Side-chain changes in an antibody Fv against a Streptomyces phosphopantetheine-binding protein

The starting design was an antibody Fv posed against a mostly helical patch of a Streptomyces phosphopantetheine-binding protein. All structures and binding outcomes described here were computed, not measured.

Target: MTALVKEISELWGEYLDGCEVGADDDFFALGGNSLIGIRIIDRVTRDYGVELSVRDFYLAQTPARVAELIEQGRAQR

Starting design: VH: DVQLQQSGAELVRPGASVKLSCKASGYTFTIPIFHWVKQTPVHGLEWIGAIDPELDRTAYSQKFKGKATKTADKSSSTAYMELRSLTSEDSAVYYCTISDVDTFVPFYWGQGTLVTVSS VL: DIVMTQSPKSMSMSVGERVTLSCKASENIYSYLSWYQQKPEQSPKLLIYGASNRYTGVPDRFTGSGSATDFTLTLSSVQAEDLADYYCGQTIMLLLTFGAGTKLELK

Computed backbone of the complex, before any changes:
Amino acid sequence: MTALVKEISELWGEYLDGCEVGADDDFFALGGNSLIGIRIIDRVTRDYGVELSVRDFYLAQTPARVAELIEQGRAQR
Amino acid sequence: DVQLQQSGAELVRPGASVKLSCKASGYTFTIPIFHWVKQTPVHGLEWIGAIDPELDRTAYSQKFKGKATKTADKSSSTAYMELRSLTSEDSAVYYCTISDVDTFVPFYWGQGTLVTVSS
Amino acid sequence: DIVMTQSPKSMSMSVGERVTLSCKASENIYSYLSWYQQKPEQSPKLLIYGASNRYTGVPDRFTGSGSATDFTLTLSSVQAEDLADYYCGQTIMLLLTFGAGTKLELK
């Protein structure tokens, strides 16, 4: 697990009432909802400088996949 | 051309259940996201919930949790909604509308299904 | 839960007048707002998505604007066929929340 994957898992846990979140845990299966999702997208922009689309976040499902999106966004800057 | 075929009008007694259907056709991409929307003169348009058959995800309005259950048949692009323990408050027109993951915005609406709950 | 508040509840207009409808969200919804038109005895139709983008076939006289919590729909010159109920709705992923609607009537 990369440091970024761990950071994203912890970020999700912040919005899910401190729930321990694994790298492959599905956001919606853990009780995430659309509003929480958009707040996480906003937080990722602030913390990592990468603007995730709602589509890509929705399709990503897991912290590991979101971390991949962030890494891809950093590489393209 | 996109079409949404909703099931016919229902006249039912209090306490019963009803299962409504909505079939999407003419949509050339992946199976759409389906939304169900209730309309009454008093409350206007009320979102009931959504189902994304591609990712097997659902969402419900808090008001309609326990009242409505949504399912879908991916192979036929058909969404279903069951309303249970019907009361006169459930008498309404029920719309099916579809969206996709590009915008998530409902862009095509069915003609609605009238449900009348009478004693 | 996000609450969408529309105003006014109704208004009467003459053909050719400029109309502005208001929609306010209880929380920041960025630009994830849509406008729908519903004529009597018909299903709703999408007019505007993403706060300001006209859907296919929507006349230029319809303009959406706003962001965050305050949104407007403007008709630059009302036509007889524009008499309808207008609903705003936020759409973020699967979540969809409507306002109570504004009825537009002809004087």
């Amino acid at each position: 697990m990369t440091a970024l994957v761990k950071e994203i898992s912890e970020l999700w846990g912040e919005y899910l009432d401190g729930c321990e979140v694994g790298a492959d845990d599905d956001f919606f299966a853990l009780g995430g909802n659309s509003l929480i999702g958009i707040r996480i997208i906003d937080r990722v922009t602030r913390d990592y400088g990468v603007e995730l689309s709602v589509r890509d976040f929705y399709l990503a499902q897991t912290p590991a996949r979101v971390a991949e999106l962030i890494e891809q966004g950093r590489a393209q800057r | 051309d996109v079409q949404l075929q909703q099931s016919g009008a229902e006249l039912v007694r209090p306490g019963a259940s009803v299962k409504l259907s909505c079939k999407a056709s003419g949509y050339t991409f992946t199976i759409p996201i389906f939304h169900w929307v209730k309309q009454t003169p008093v409350h206007g348009l009320e979102w009931i919930g959504a189902i994304d058959p591609e990712l097997d995800r659902t969402a419900y309005s808090q008001k309609f949790k326990g009242k409505a259950t949504k399912t879908a048949d991916k192979s036929s692009s058909t969404a279903y909604m069951e309303l249970r323990s019907l009361t006169s408050e459930d008498s309404a027109v029920y719309y099916c509308t579809i969206s996709d993951v590009d915008t998530f915005v409902p862009f095509y609406w069915g003609q609605g299904t009238l449900v009348t709950v009478s004693s | 839960d996000i609450v969408m508040t529309q105003s006014p509840k109704s208004m009467s207009m003459s053909v050719g007048e400029r109309v502005t409808l208001s929609c306010k969200a209880s929380e920041n919804i960025y630009s994830y707002l849509s406008w729908y038109q519903q004529k009597p005895e018909q299903s709703p139709k999408l007019l505007i998505y993403g706060a300001s983008n006209r859907y296919t076939g929507v006349p230029d006289r319809f303009t959406g604007s706003g962001s965050a919590t305050d949104f407007t729909l403007t008709l630059s010159s009302v036509q007889a066929e524009d008499l309808a109920d207008y609903y705003c709705g936020q759409t973020i992923m699967l979540l969809l929340t409507f306002g109570a609607g504004t009825k537009l009537e002809l004087k």

HC and LC mark the antibody's heavy and light chains, each numbered sequentially, and residues without either prefix belong to the target.

Both chains converged on Tyr58. From CDR-H2, HC Asp52 hydrogen-bonded to it, HC Leu55 lay against it, and HC Arg57 bonded to its backbone while forming a salt bridge with Asp26. CDR-H3 covered Val54, Arg55 and Tyr58. CDR-L3 ran past Ser34 and set LC Met93 among largely nonpolar residues, while CDR-L1 met Ile38, Arg39 and Asp42. Each step was compared with the working design, the best found up to that point.

The first step, HC Arg57→Gln + LC Tyr30→Met, was predicted to impair binding severely, and the variant could not be placed reliably. Glutamine lacks the charge that paired HC Arg57 with Asp26, and methionine lacks the hydroxyl with which LC Tyr30 could bond to Asp42. Either loss may have been responsible.

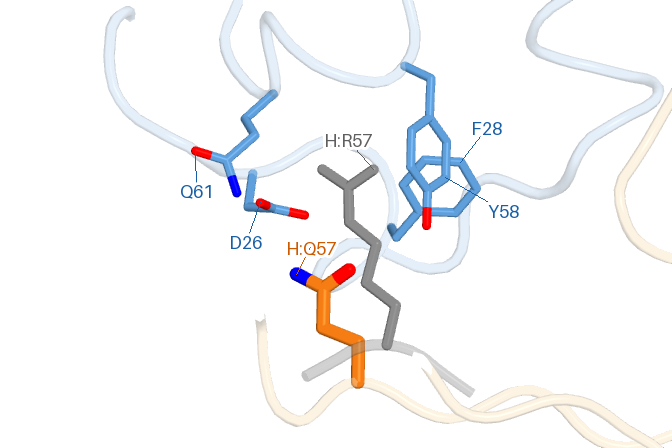
HC Arg57→Gln, overlaid on the earlier pose near Asp26, Phe28, Tyr58 and Gln61, with the old side chain gray, the new one orange and target residues blue. The close-ups each come from a single predicted structure, whose polar contacts are dashed; the text counts only contacts that most of the models share.

HC Val101→Tyr + LC Met93→Thr ranked far lower, with no dependable pose. HC Val101 had rested on Arg55 and Tyr58, and LC Met93 on Phe28, Ser34, Gly37, Val54, Phe57 and Tyr58. Tyrosine may have crowded the first site, and short, polar threonine probably underfilled the second.

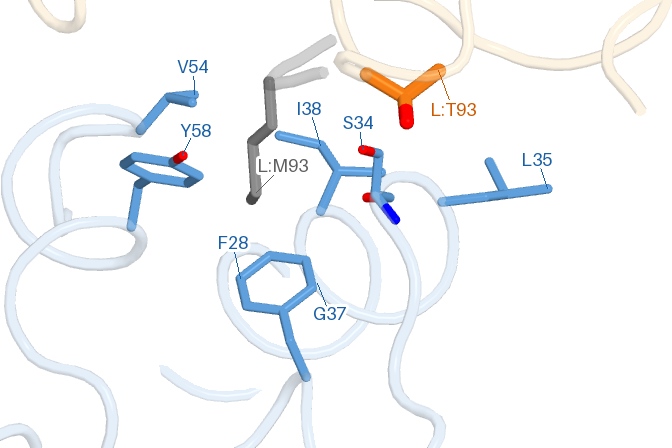
LC Met93→Thr, overlaid on the earlier pose near Phe28, Gly37, Val54 and Tyr58.

The calculation disfavored HC Arg57→Tyr + HC Phe104→Ser, and the antibody sat differently. HC Tyr57 lay on Ile38, away from the arginine's partners Asp26, Phe28 and Tyr58. HC Ser104 met Asn33 and Leu35, whereas the phenylalanine had covered Val54 and Tyr58. Losing a salt bridge and a nonpolar ring together may have loosened the original arrangement.

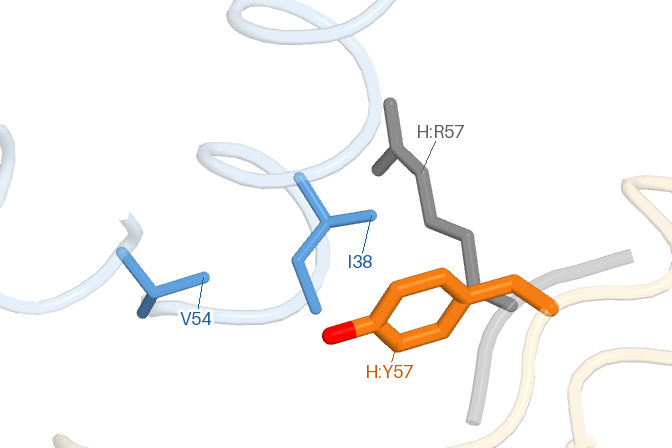
HC Arg57→Tyr near Ile38 and Val54, with the old binder overlaid on the new pose.

HC Leu55→Ser + LC Ile92→Phe was expected to reduce affinity greatly, and its placement was uncertain. Serine offers little of the nonpolar surface that HC Leu55 had presented to Tyr58. LC Ile92 had fitted against Ser34 and Ile38, with a backbone hydrogen bond to Ser34 that a bulky ring could disturb.

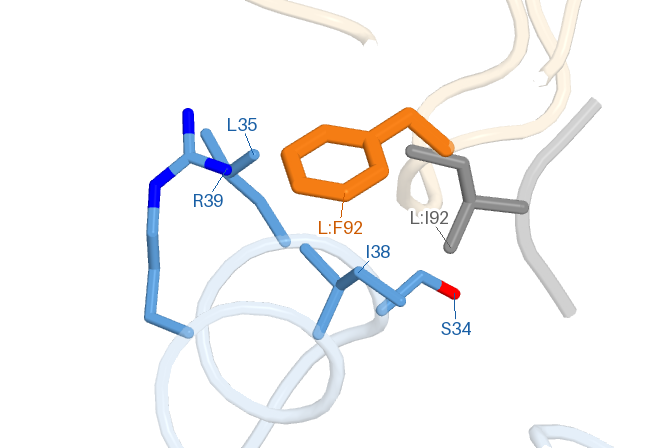
LC Ile92→Phe, overlaid on the earlier pose beside Ser34, Leu35, Ile38 and Arg39.

With HC Asp102→Gln + LC Leu94→Glu, the design ranked lower. Neutral HC Gln102 gave up the salt bridge to Arg55 and found no lasting partner. LC Leu94 had leaned on Tyr58 and bonded to Ser34 through its backbone, but the glutamate only grazed Phe28 and Tyr58, aromatic neighbors that offer a carboxylate little. A new contact between HC Phe104 and Arg55 evidently did not compensate.

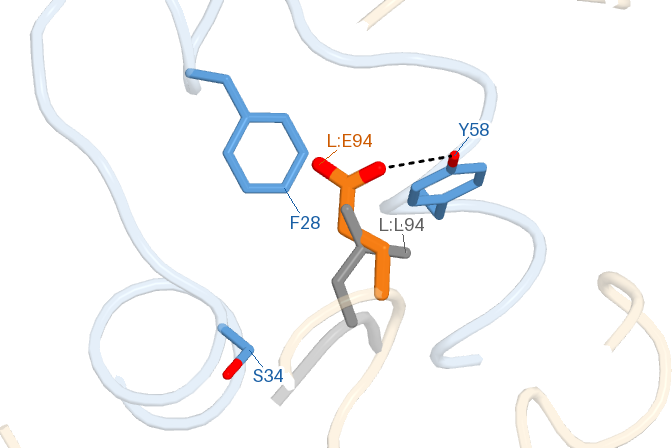
LC Leu94→Glu beside Phe28, Ser34 and Tyr58.

HC Asp52→Phe + HC Phe104→Tyr was strongly disfavored, yielding no trustworthy pose. Phenylalanine could not reproduce the hydrogen bond from HC Asp52 to Tyr58, and the other change added a hydroxyl to the ring that had lain on Val54 and Tyr58. The lost bond seemed the more disruptive, though neither change was tried alone.

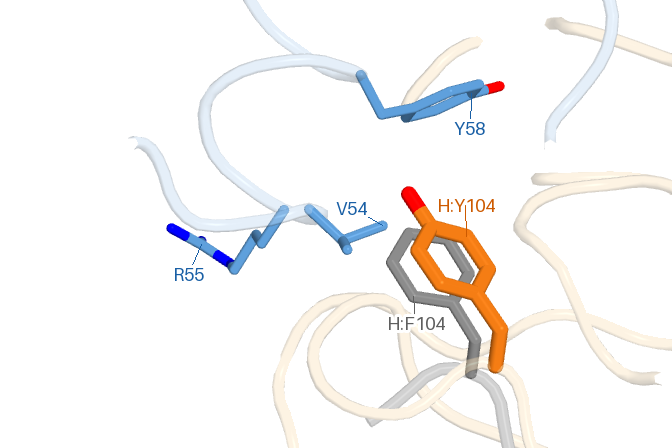
HC Phe104→Tyr near Val54, Arg55 and Tyr58.

HC Phe104→Met + LC Met93→Leu ranked about level with the working design. HC Met104 kept Tyr58 but lost Val54, while LC Leu93 retained Phe28, Val54, Phe57 and Tyr58. Nearby, LC Ile92 gained Val54 and LC Leu94 gained Phe28, as packing by LC Tyr30 and HC Val101 receded. These nonpolar exchanges appeared tolerable, but the starting design remained the working design.

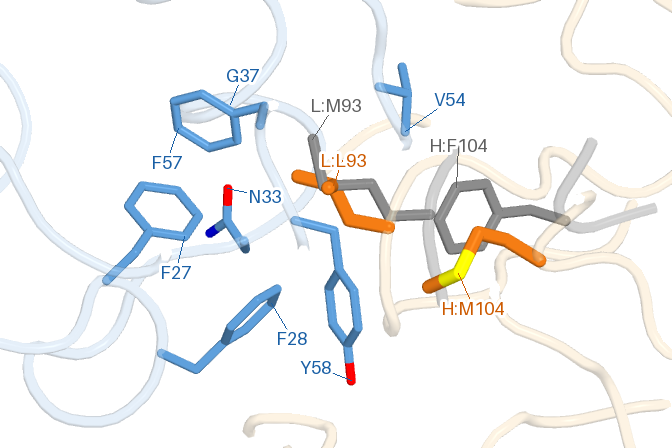
LC Met93→Leu and HC Phe104→Met among Phe28, Val54, Phe57 and Tyr58.

The step HC Asp102→Glu + HC Val105→Thr + HC Pro106→Ala was predicted to improve binding. Longer by a methylene, HC Glu102 kept the salt bridge to Arg55 and also lay against that residue. HC Phe104 reached Arg55 too, although HC Val101 left it and LC Tyr32 left Ile38. HC positions 105 and 106 had no persistent target contact before or after, but may have altered the loop's shape, so the glutamate could not take sole credit. All three changes entered the working design.

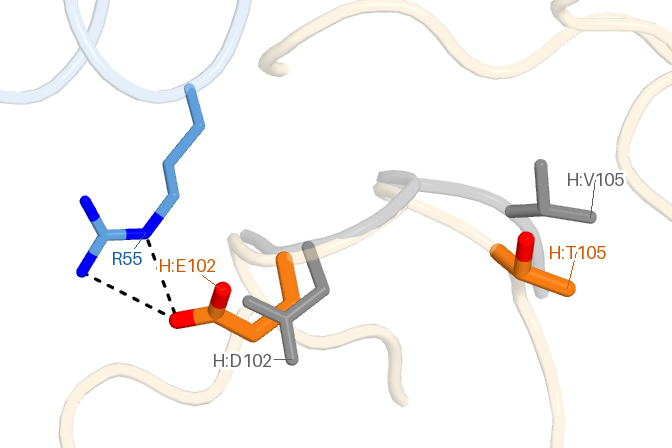
HC Asp102→Glu and HC Val105→Thr, shown with Arg55.

LC Tyr32→Met + LC Ile92→Ser was expected to reduce affinity. LC Met32 rested on Ile38, where the tyrosine had rested on Val54. LC Ser92 only brushed Ser34, losing the isoleucine's backbone bond and its contact with Ile38. LC Met93 took up a backbone bond to Ser34 and HC Val101 regained Arg55, but the reduced nonpolar cover probably mattered more.

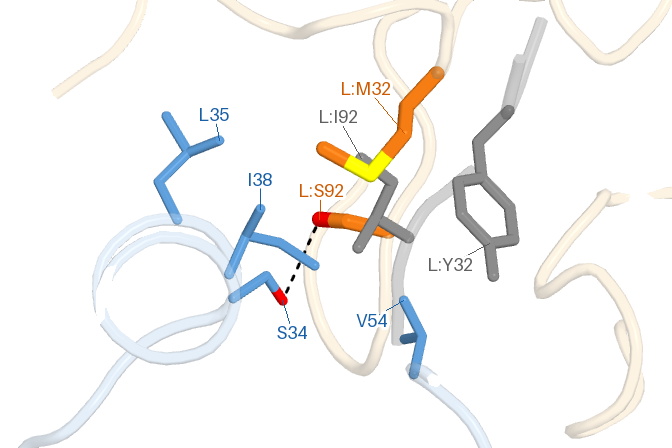
LC Ile92→Ser and LC Tyr32→Met near Ser34, Leu35, Ile38 and Val54.

HC Ile33→Pro + LC Ile92→Tyr ranked much lower, and no convincing complex emerged. HC Ile33 had been touching Tyr58, and proline could have distorted CDR-H1. At LC position 92, a ring again accompanied a steep decline, suggesting limited room beside Ser34 and Ile38.

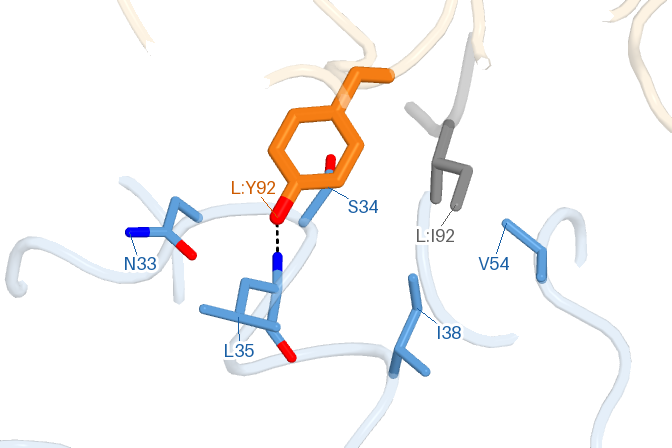
LC Ile92→Tyr near Asn33, Ser34, Leu35, Ile38 and Val54.

The calculation favored HC Ile31→Val + HC Phe104→Trp. HC position 31 stayed peripheral, grazing Leu59 before and both Tyr58 and Leu59 afterward. HC Trp104 met Val54, Arg55 and Tyr58 as the phenylalanine had, and LC Tyr30 gained Val54. The broader indole plausibly covered this patch more fully, although its effect was not isolated. Both changes were carried forward.

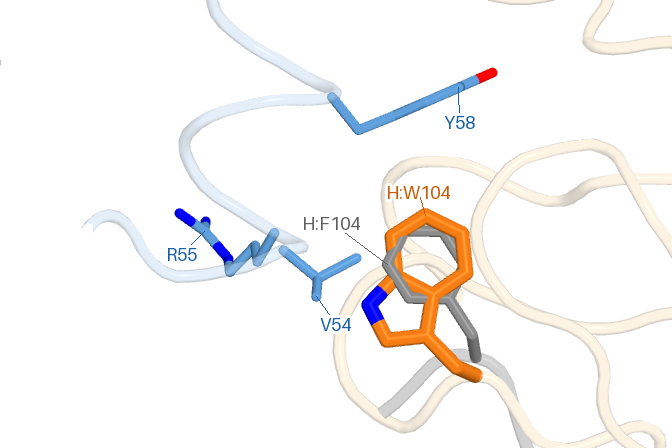
HC Phe104→Trp beside Val54, Arg55 and Tyr58.

HC Ser99→Thr + LC Thr91→Gly was expected to enhance affinity. Neither CDR3 position held a sustained contact with the target, before or after. Elsewhere, LC Glu27 gained packing against Arg39 and HC Trp104 lost it against Arg55. These contacts did not explain the result, which may have reflected how the loops settled. This variant became the working design.

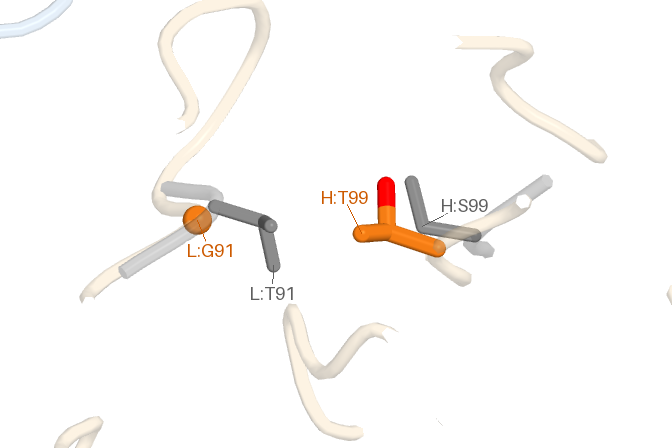
HC Ser99→Thr and LC Thr91→Gly, with no target residue near enough to be drawn.

HC Asp52→Lys + LC Leu94→Tyr was predicted to impair binding substantially. LC Tyr94 preserved the leucine's contacts with Phe28 and Tyr58 and added a hydrogen bond to Tyr58. However, HC Lys52 lost the aspartate's bond and scarcely reached that residue, while HC Leu55 and HC Arg57 both let go of it. The new bond apparently could not replace the hold of CDR-H2.

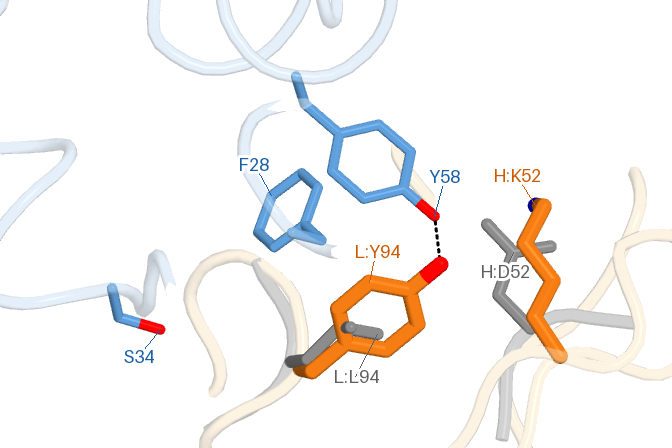
LC Leu94→Tyr and HC Asp52→Lys near Phe28, Ser34 and Tyr58.

HC Trp104→Met + LC Tyr30→Gly ranked lower. The methionine still met Val54 and Tyr58, but glycine surrendered the tyrosine's packing on Ile38 and Val54 and its hydrogen bond to Asp42. Packing by HC Val101 on Arg55 and LC Glu27 on Arg39 also lapsed, though LC Ile92 gained Val54. Removing the tyrosine seemed the likelier cause, with the smaller HC side chain possibly contributing.

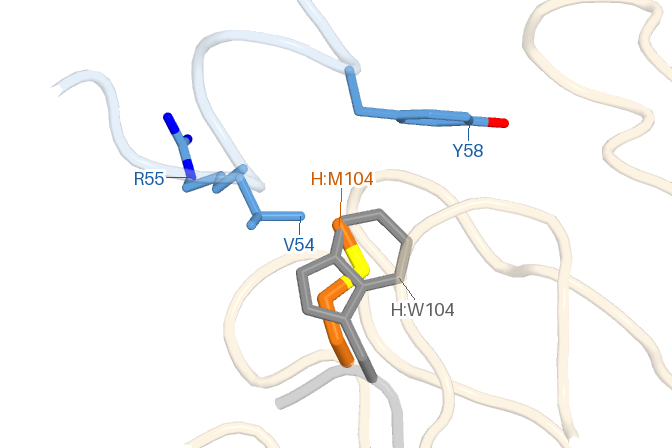
HC Trp104→Met beside Val54, Arg55 and Tyr58.

LC Asn28→Leu + LC Leu94→Arg was heavily disfavored by the calculation. LC position 28 merely skimmed Ile38 and Asp42 in either form. LC Arg94 kept Phe28 and Tyr58 as neighbors, but brought a charge with no salt-bridge partner. HC Arg57 stopped packing on Tyr58 and LC Tyr30 on Ile38, so the unpaired charge may have unsettled the surrounding fit.

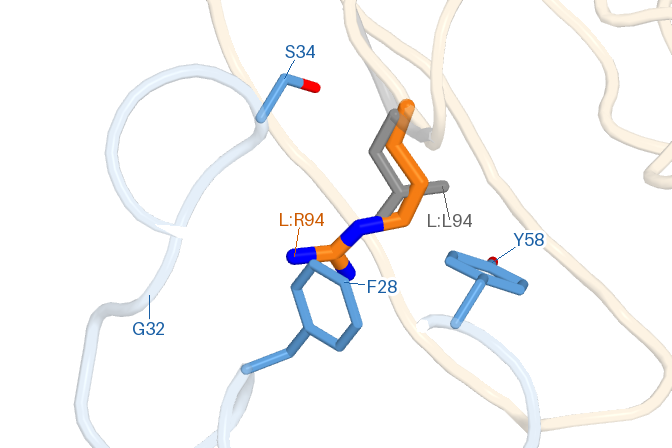
LC Leu94→Arg near Phe28, Gly32, Ser34 and Tyr58.

For HC Ile33→Leu + HC Leu55→Lys, the prediction was impaired binding. HC Leu33 maintained the isoleucine's contact with Tyr58, but HC Lys55 left that ring and only lightly touched Leu59 and Gln61. A charged side chain, which prefers solvent, was probably a poor substitute for leucine there.

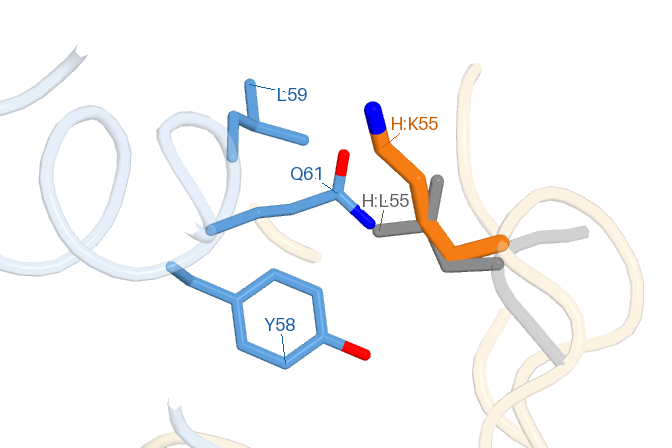
HC Leu55→Lys near Tyr58, Leu59 and Gln61.

HC Asp52→Met + HC Leu55→Pro was disfavored. HC Met52 traded the hydrogen bond to Tyr58 for simple packing, and HC Pro55 abandoned Tyr58 for a faint contact with Gln61. HC Ile33 also lost Tyr58, while HC Val101 gained Leu59. The pattern suggested that Tyr58 needed both a polar partner and nonpolar cover.

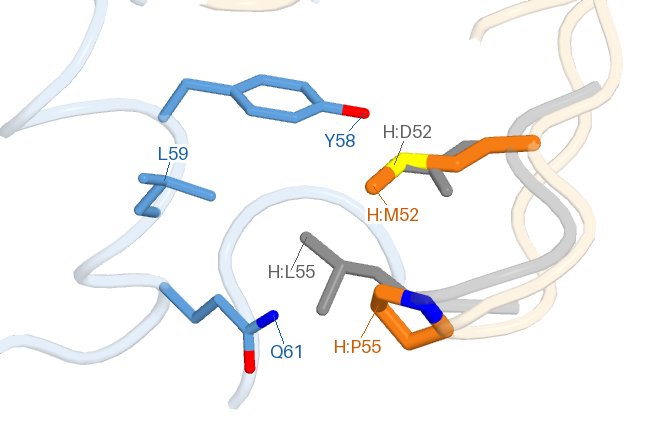
HC Leu55→Pro and HC Asp52→Met near Tyr58, Leu59 and Gln61.

HC Arg57→Trp + HC Trp104→Arg was expected to reduce affinity sharply, and the pose was unresolved. The exchange removed the positive charge facing Asp26 and introduced one where the indole had covered Val54 and Tyr58, close to the like-charged Arg55. Both side chains seemed mismatched to their new surroundings.

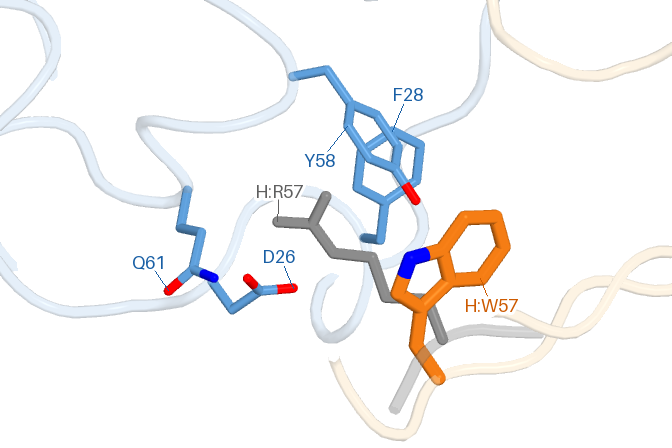
HC Arg57→Trp, overlaid on the earlier pose near Asp26, Phe28, Tyr58 and Gln61.

The best design overall carried HC Ile31→Val + HC Ser99→Thr + HC Asp102→Glu + HC Phe104→Trp + HC Val105→Thr + HC Pro106→Ala + LC Thr91→Gly. It ranked far higher than the start, and its interface was predicted with confidence.

Final design: VH: DVQLQQSGAELVRPGASVKLSCKASGYTFTVPIFHWVKQTPVHGLEWIGAIDPELDRTAYSQKFKGKATKTADKSSSTAYMELRSLTSEDSAVYYCTITDVETWTAFYWGQGTLVTVSS VL: DIVMTQSPKSMSMSVGERVTLSCKASENIYSYLSWYQQKPEQSPKLLIYGASNRYTGVPDRFTGSGSATDFTLTLSSVQAEDLADYYCGQGIMLLLTFGAGTKLELK

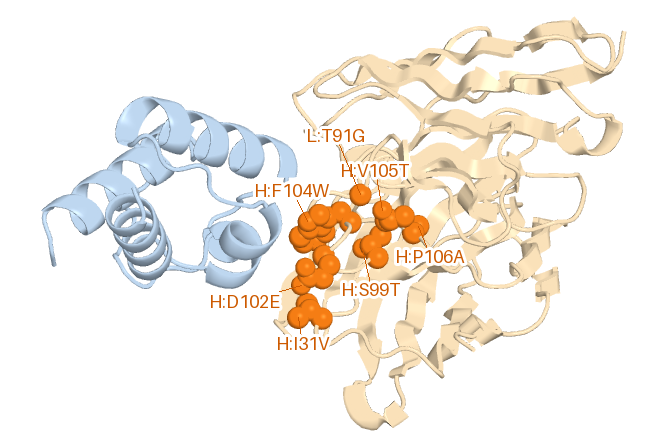
The whole final complex, with the target pale blue, the binder pale orange and side chains that differ from the start as orange spheres.

Because changes came in groups, the preferences of single positions remained inferences. The predictions favored enclosing Tyr58, with aspartate at HC 52 to hydrogen-bond to it and nonpolar side chains at HC 33, 55 and 101 and LC 94 around it. They favored tryptophan at HC 104 over Val54 and Tyr58, and methionine, or perhaps leucine, at LC 93 against Phe28, Val54 and Phe57. Isoleucine suited LC 92 beside Ser34 and Ile38, and tyrosine suited LC 32 on Val54. Around this core, the preferred design matched the target's charges: HC Arg57 with Asp26, HC Glu102 with Arg55 and LC Glu27 with Arg39, while LC Tyr30 hydrogen-bonded to Asp42. Changes at CDR3 positions without direct target contact could also help.

The predictions argued against replacing HC Asp52, HC Leu55, HC Arg57 or LC Tyr30, neutralizing HC 102, putting a ring at LC 92, or placing charged or small polar side chains where the binder covered the target's nonpolar surface.